Side-chain changes in a minibinder against a DUF3263 protein

The target is a DUF3263 domain-containing protein from Actinomycetes.

Target sequence: MGELTDIEKAILDFENRGWWKYAGAKEGAIFVELGMSSTRYYQRLNVLIEKPEALAYQPMLVRRLQRQRAARRQRRSTHRLSTSP

Starting binder sequence: SEEELRKHERVRREVMENVRELLAKTKNPKERAELKELLRKLERSRNLEEVDKIFIEILAVLARMYWESKSGELRAAIKRTVRRVVDILLNA

In silico complex, binder last:
């Protein structure tokens, strides 16, 4: 099992800050703090939460994100025509 | 509610303090004017909903300043300011 890179740790630390109330501001903060677009951020986050190293680094965050992703995948499989965001 | 008013006053004060600290480290007159306008908007804000809208403006201004800056010292200050302001709002 490898170690997470500095940027991978930074992504997890950033996500762990509880952005639920200020989701609209998150994109700008991603750019300034991490130097990446929100699209790139989420692409990397989605891959990252499947790594054992990420689970070891922040287990509560990663398990929560895995559950949220699994729930979204279940809804898409059940409701193929759903367009809910 | 009285709790929401106290939270708004606390958040506004703390966010303004951080913007003022960045202003003190900012030399470019155009950038200084932008930061002063953000401070004016924050001071006039009446509730947290207005602060949320201003926060989006703060990040837009700071992101542009960060992108345009050739100074490592200023870029570091902007980064710290964003982090602190975000923490204030997420913990409010």
């Amino acid at each position: 099992m490898g170690e997470l890179t500095d940027i991978e740790k930074a992504i997890l630390d950033f996500e762990n800050r509880g952005w639920w109330k200020y989701a609209g501001a998150k994109e700008g903060a991603i750019f300034v703090e991490l130097g990446m677009s929100s699209t790139r951020y989420y692409q990397r986050l989605n891959v990252l939460i499947e790594k054992p190293e990420a689970l070891a680094y922040q287990p509560m965050l990663v398990r929560r994100l895995q559950r949220q992703r699994a729930a979204r995948r279940q809804r898409r499989s059940t409701h193929r025509l759903s367009t809910s965001p | 509610s009285e709790e929401e008013l106290r939270k708004h006053e606390r958040v506004r004060r703390e966010v303004m303090e951080n913007v003022r600290e960045l202003l003190a480290k900012t030399k470019n007159p155009k950038e200084r004017a932008e930061l002063k306008e953000l401070l004016r908007k924050l001071e006039r804000s009446r509730n947290l909903e207005e602060v949320d809208k201003i926060f989006i403006e703060i990040l837009a201004v700071l992101a542009r300043m960060y992108w345009e800056s050739k100074s490592g010292e200023l870029r570091a200050a902007i980064k710290r300011t964003v982090r602190r302001v975000v923490d204030i709002l997420l913990n409010a």

All structures and binding effects described here are predicted by computation rather than measured in a laboratory.

Trial 1 changes binder arginine 83 to tyrosine, and the predicted affinity holds steady. Arg83, on the binder's fourth helix, forms a salt bridge with target Glu33 and a backbone hydrogen bond with target Arg17, whose positive charge lies close to its own. Attraction and repulsion may roughly cancel, although the tyrosine cannot be placed reliably. The starting design remains the running best.

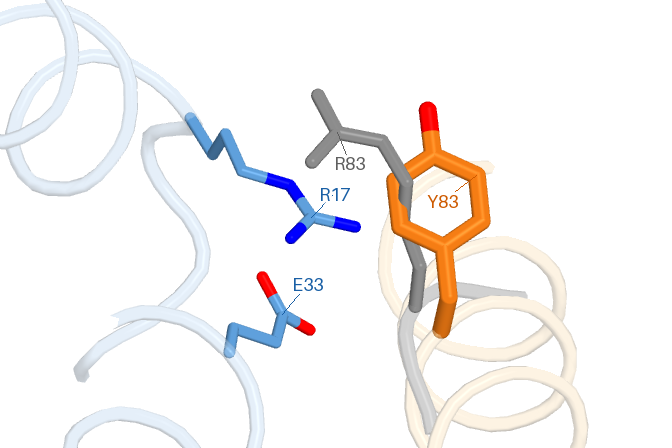
Arginine 83 to tyrosine near target Arg17 and Glu33, with the old side chain gray, the new one orange and target residues blue. Here and below, any dashes link polar atoms that lie close in one sampled model; the text goes by what most predictions agree on, which may be fewer bonds.

With leucine 90 changed to glycine in trial 2, the binder is predicted to hold the target less firmly. Leu90, near the end of helix 4, rests against target Arg17, Gly18, Trp19 and Tyr22. The variant's position on the target is uncertain, but glycine has no side chain and presumably gives up that packing.

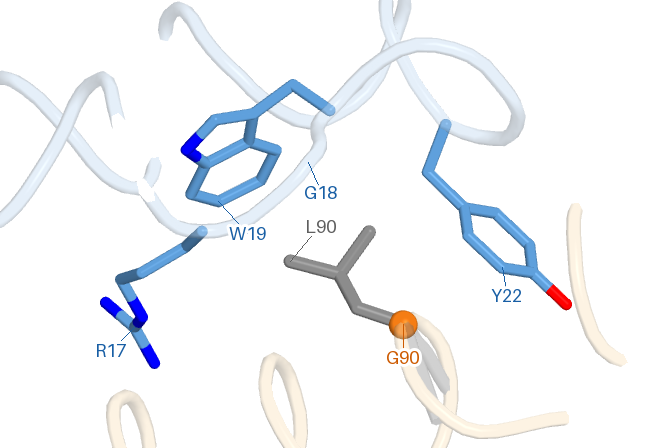
Leucine 90 to glycine, overlaid on the earlier design's pose, with target Arg17, Gly18, Trp19 and Tyr22.

In trial 3, leucine 90 to methionine gives an equally effective binder in the prediction. There is no dependable structure for this variant, but methionine is hydrophobic and close to leucine in size, so it may cover the same patch.

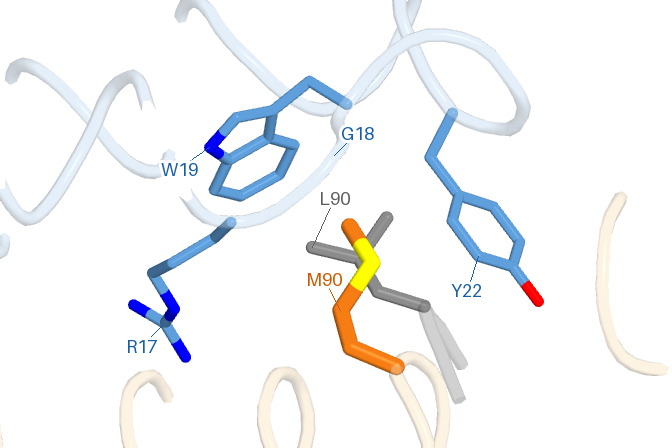
Leucine 90 to methionine beside target Arg17, Gly18, Trp19 and Tyr22.

Trial 4 changes aspartate 52 to phenylalanine, and the computed affinity falls. Asp52, on binder helix 3, touches target Tyr22 and hydrogen bonds to it. A bulky nonpolar ring may fit poorly here, though its contacts are too uncertain to show this.

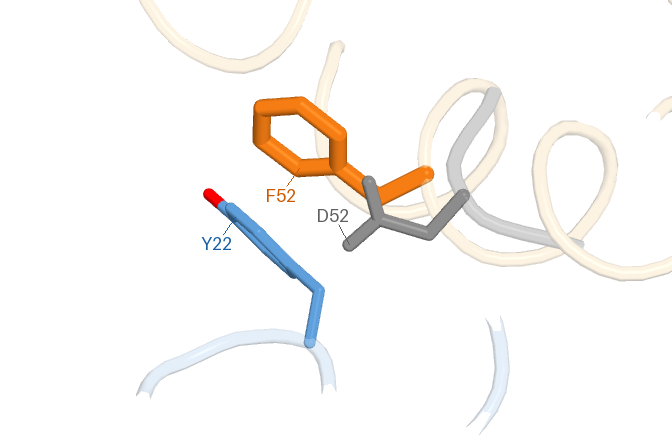
Aspartate 52 to phenylalanine beside target Tyr22.

With arginine 83 changed to glutamate in trial 5, the binder is expected to hold the target just as firmly. Reversing the charge could trade attraction to target Glu33 for attraction to target Arg17. No reliable arrangement emerges to confirm that, but a site between opposite charges would also account for the tolerance of tyrosine.

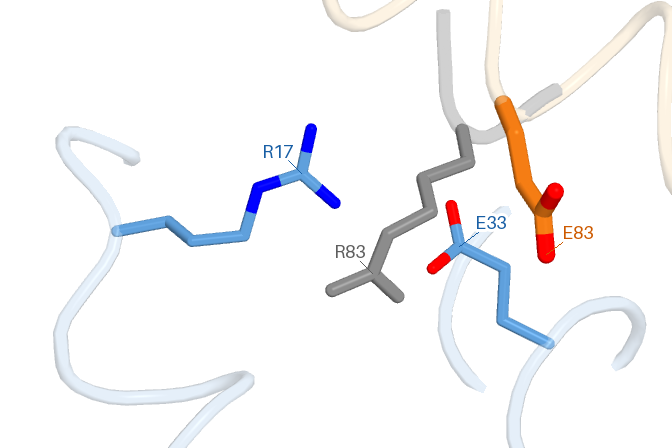
Arginine 83 to glutamate with target Arg17 and Glu33.

In trial 6, leucine 59 to isoleucine gives a stronger predicted binder. Leu59, on helix 3, contacts target Ala25, while isoleucine also reaches target Gly28. These small residues leave room for a close approach to the target's helix, and covering more of that surface probably helps. Ile59 is carried forward in the new running best.

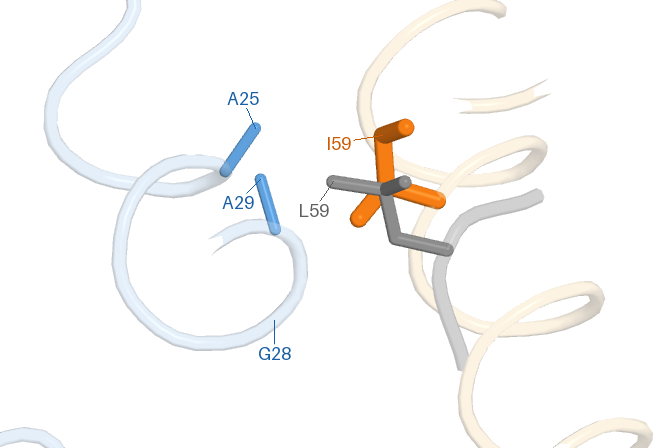
Leucine 59 to isoleucine facing target Ala25, Gly28 and Ala29.

With leucine 90 to tyrosine introduced in trial 7, the modelled affinity drops. Tyrosine still meets target Arg17 and Gly18 but loses Trp19 and Tyr22, and the backbone hydrogen bond between binder Arg83 and target Arg17 disappears. The larger, stiffer side chain seems unable to settle against the target's rings as leucine does.

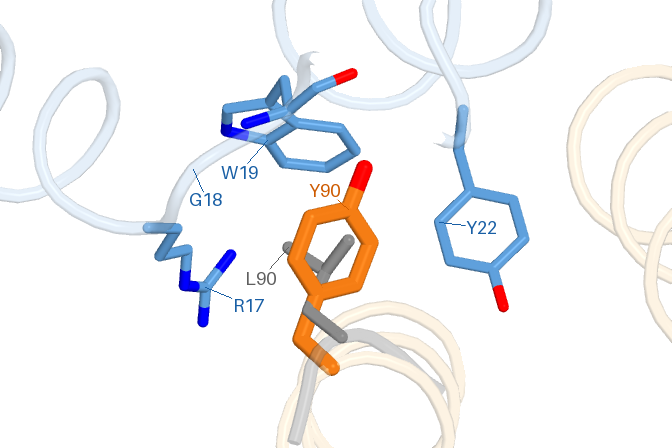
Leucine 90 to tyrosine with target Arg17, Gly18, Trp19 and Tyr22.

With valine 86 changed to serine in trial 8, the binder is predicted to hold the target far more firmly. Val86, on helix 4, lies against target Arg17 and Trp19, whereas serine keeps only Trp19. The contacts alone do not explain so large a gain, though a small polar group may be easier to accommodate beside the charged arginine. Ser86 joins Ile59 in the running best.

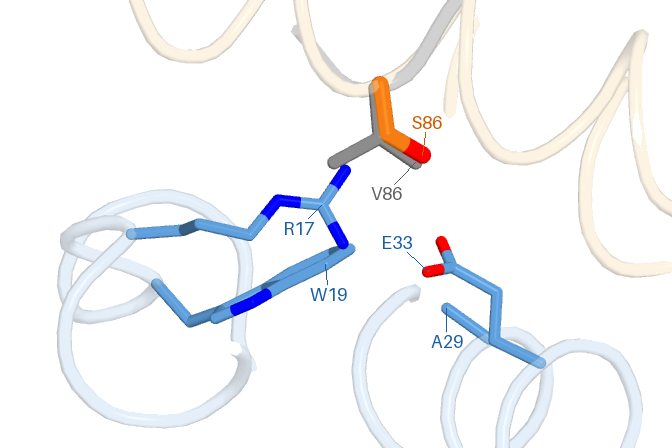
Valine 86 to serine among target Arg17, Trp19, Ala29 and Glu33.

In trial 9, isoleucine 59 to methionine gives a binder predicted to match the running best. Methionine keeps target Ala25 and exchanges Gly28 for Ala29, while binder Ile56 gains contact with target Gly24. Both isoleucine and methionine reach beyond Ala25, which may matter more than their exact shape. Ile59 stays.

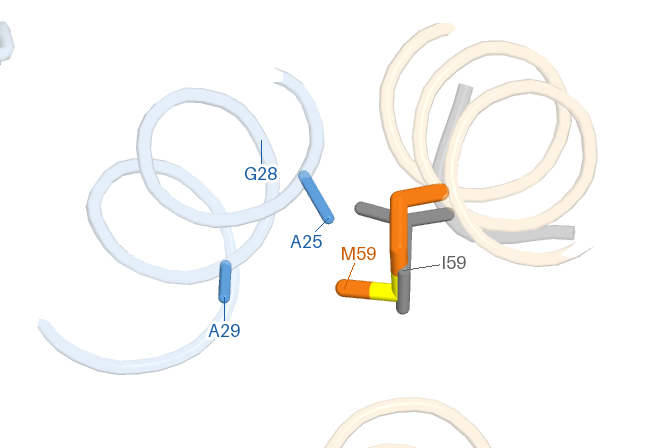
Isoleucine 59 to methionine facing target Ala25, Gly28 and Ala29.

Trial 10 changes valine 82 to leucine, and the predicted affinity falls. From helix 4, either side chain meets target Ala29, Val32 and Glu33, but the surroundings shift. Binder Lys79 and Arg83 stop packing against target Glu33, binder Phe55 trades target Ala25 for Trp19, and binder Ser86 gains a hydrogen bond to target Arg17. The extra bulk appears to disturb the fit of the neighbouring residues.

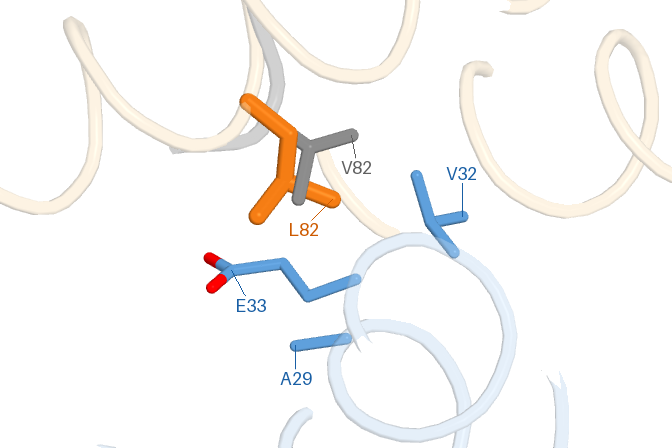
Valine 82 to leucine against target Ala29, Val32 and Glu33.

With isoleucine 56 changed to lysine in trial 11, the modelled binder holds the target just as firmly. Ile56, on helix 3, only grazes target Gly24 and Ala25. Lysine leans on Gly24 but forms no salt bridge, which suggests a tolerant position at the rim of the interface. Ile56 is retained.

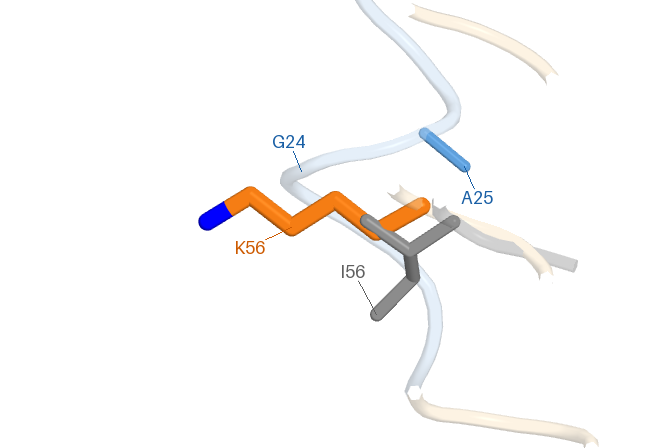
Isoleucine 56 to lysine near target Gly24 and Ala25.

In trial 12, alanine 63 to isoleucine together with leucine 89 to phenylalanine gives a weaker predicted binder. Ala63, on helix 3, lies at the limit of contact with target Gly28, Phe31 and Val32, and isoleucine presses against the first two. Position 89, on helix 4, keeps target Tyr22, and binder Ile56 gains target Ala25. Added contact does not guarantee a better fit, and either enlargement could be responsible.

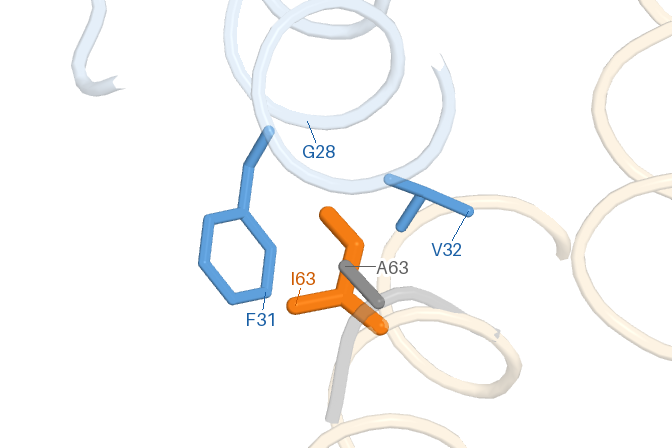
Alanine 63 to isoleucine with target Gly28, Phe31 and Val32.

Trial 13 combines aspartate 52 to phenylalanine with arginine 83 to glutamate, and the computed affinity falls sharply. In the running best, Asp52 has a salt bridge to target Lys21 and a hydrogen bond to target Tyr22. Phenylalanine loses both, though it still touches Tyr22. Binder Glu83 keeps the backbone hydrogen bond to target Arg17 but brings negative charge close to target Glu33. Glutamate alone makes little difference in the starting design, but the background now differs, so the loss cannot be divided between the changes.

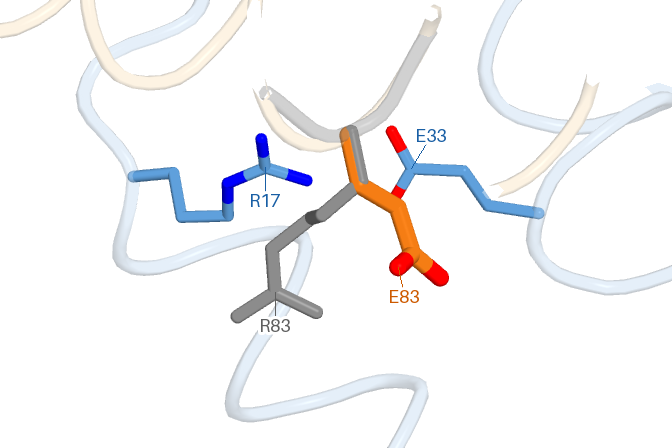
Arginine 83 to glutamate beside target Arg17 and Glu33.

With aspartate 52 to glycine and tyrosine 66 to phenylalanine in trial 14, the binder is predicted to hold the target more firmly. Glycine gives up the salt bridge and hydrogen bond and scarcely reaches target Tyr22. Phe66, further along helix 3, covers target Phe31 and Val32 as tyrosine does, without the hydroxyl. Binder Ile56, Ile59 and Ala63 gain packing with target Gly24, Ala29 and Gly28 respectively, while binder Leu90 loses target Tyr22. Helix 3 may be settling closer, but neither change can be credited alone. Both are carried forward.

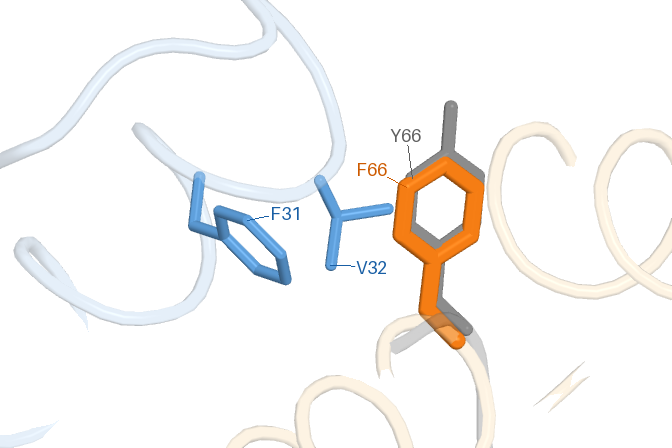
Tyrosine 66 to phenylalanine against target Phe31 and Val32.

In trial 15, glycine 52 to alanine with leucine 89 to phenylalanine gives a weaker binder in the prediction. Position 52 still only brushes target Tyr22, and position 89 still rests on it. Binder Leu90 regains contact with that tyrosine but loses a backbone hydrogen bond to target Lys21. Phe89 is a suspect because it also appears in trial 12, although neither trial isolates it.

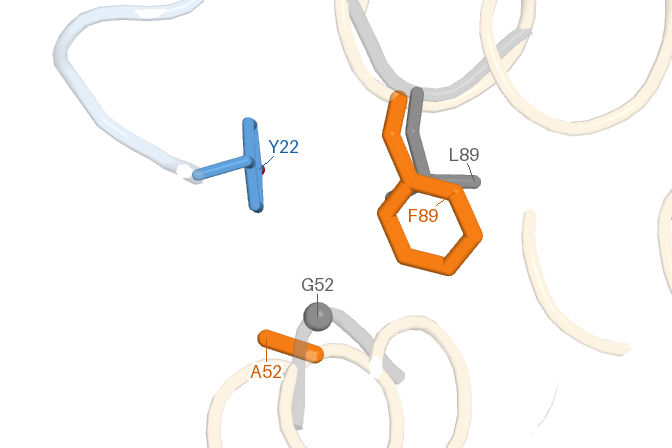
Leucine 89 to phenylalanine and glycine 52 to alanine around target Tyr22.

With leucine 90 to glutamate introduced in trial 16, the predicted affinity falls steeply. Glutamate forms a salt bridge with target Arg17 but loses the packing against target Trp19 and the backbone hydrogen bond to target Lys21. The new charge pair is apparently a poor exchange for leucine's hydrophobic fit.

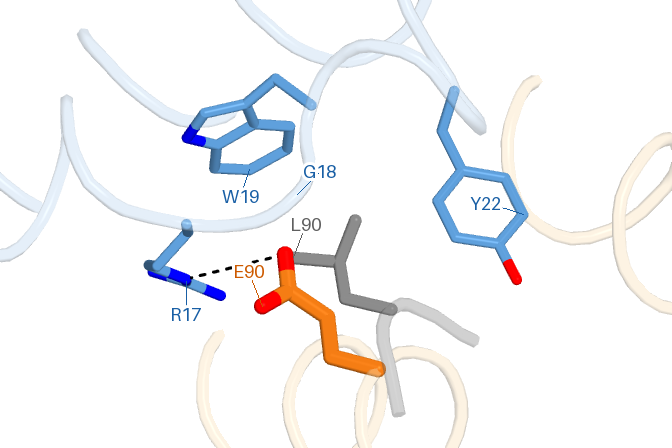
Leucine 90 to glutamate with target Arg17, Gly18, Trp19 and Tyr22.

The best design overall comes from trial 14. It carries Gly52, Ile59, Phe66 and Ser86, and it is predicted to bind far better than the start, with a confidently modelled interface.

Final binder sequence: SEEELRKHERVRREVMENVRELLAKTKNPKERAELKELLRKLERSRNLEEVGKIFIEIIAVLARMFWESKSGELRAAIKRTVRRVSDILLNA

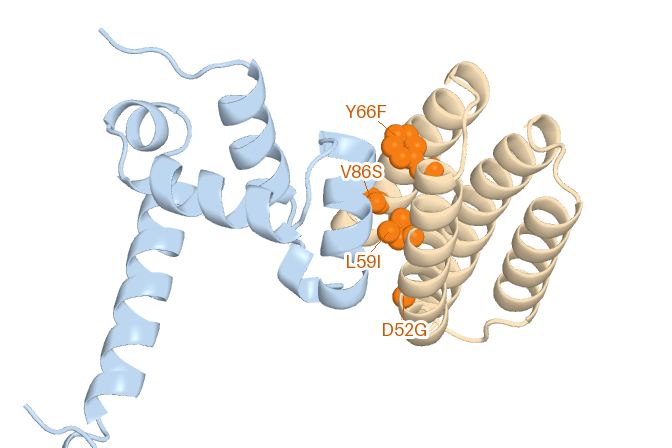
The final complex, with the target pale blue, the binder pale orange and the side chains that differ from the start as orange spheres.

The predictions favor a binder that lays two helices closely against this target. On binder helix 3, Phe55 covers target Tyr22 and Ala25, while Ile56, Ile59 and Ala63 follow the small target residues Gly24, Ala25, Gly28 and Ala29. Isoleucine or methionine suits position 59. Binder Phe66 and Trp67 meet target Phe31, and Phe66 is favored as a pair with Gly52.

On binder helix 4, the predictions favor valine over leucine at 82, serine strongly over valine at 86, and a medium-sized hydrophobic side chain at 90, where leucine contacts target Trp19 and methionine does as well in the starting design. Binder Leu89 rests on target Tyr22. Binder Asp87 and Arg83 pair with target Arg17 and Glu33 respectively, though position 83 accepts other side chains in the starting design.

The choices to avoid in the binder are glycine, tyrosine and especially glutamate at 90, leucine at 82, and phenylalanine at 52, with or without glutamate at 83. Phenylalanine at 89 is disfavored alongside either Ile63 or Ala52. On the whole, the predictions reward a close fit more than added bulk or an extra salt bridge.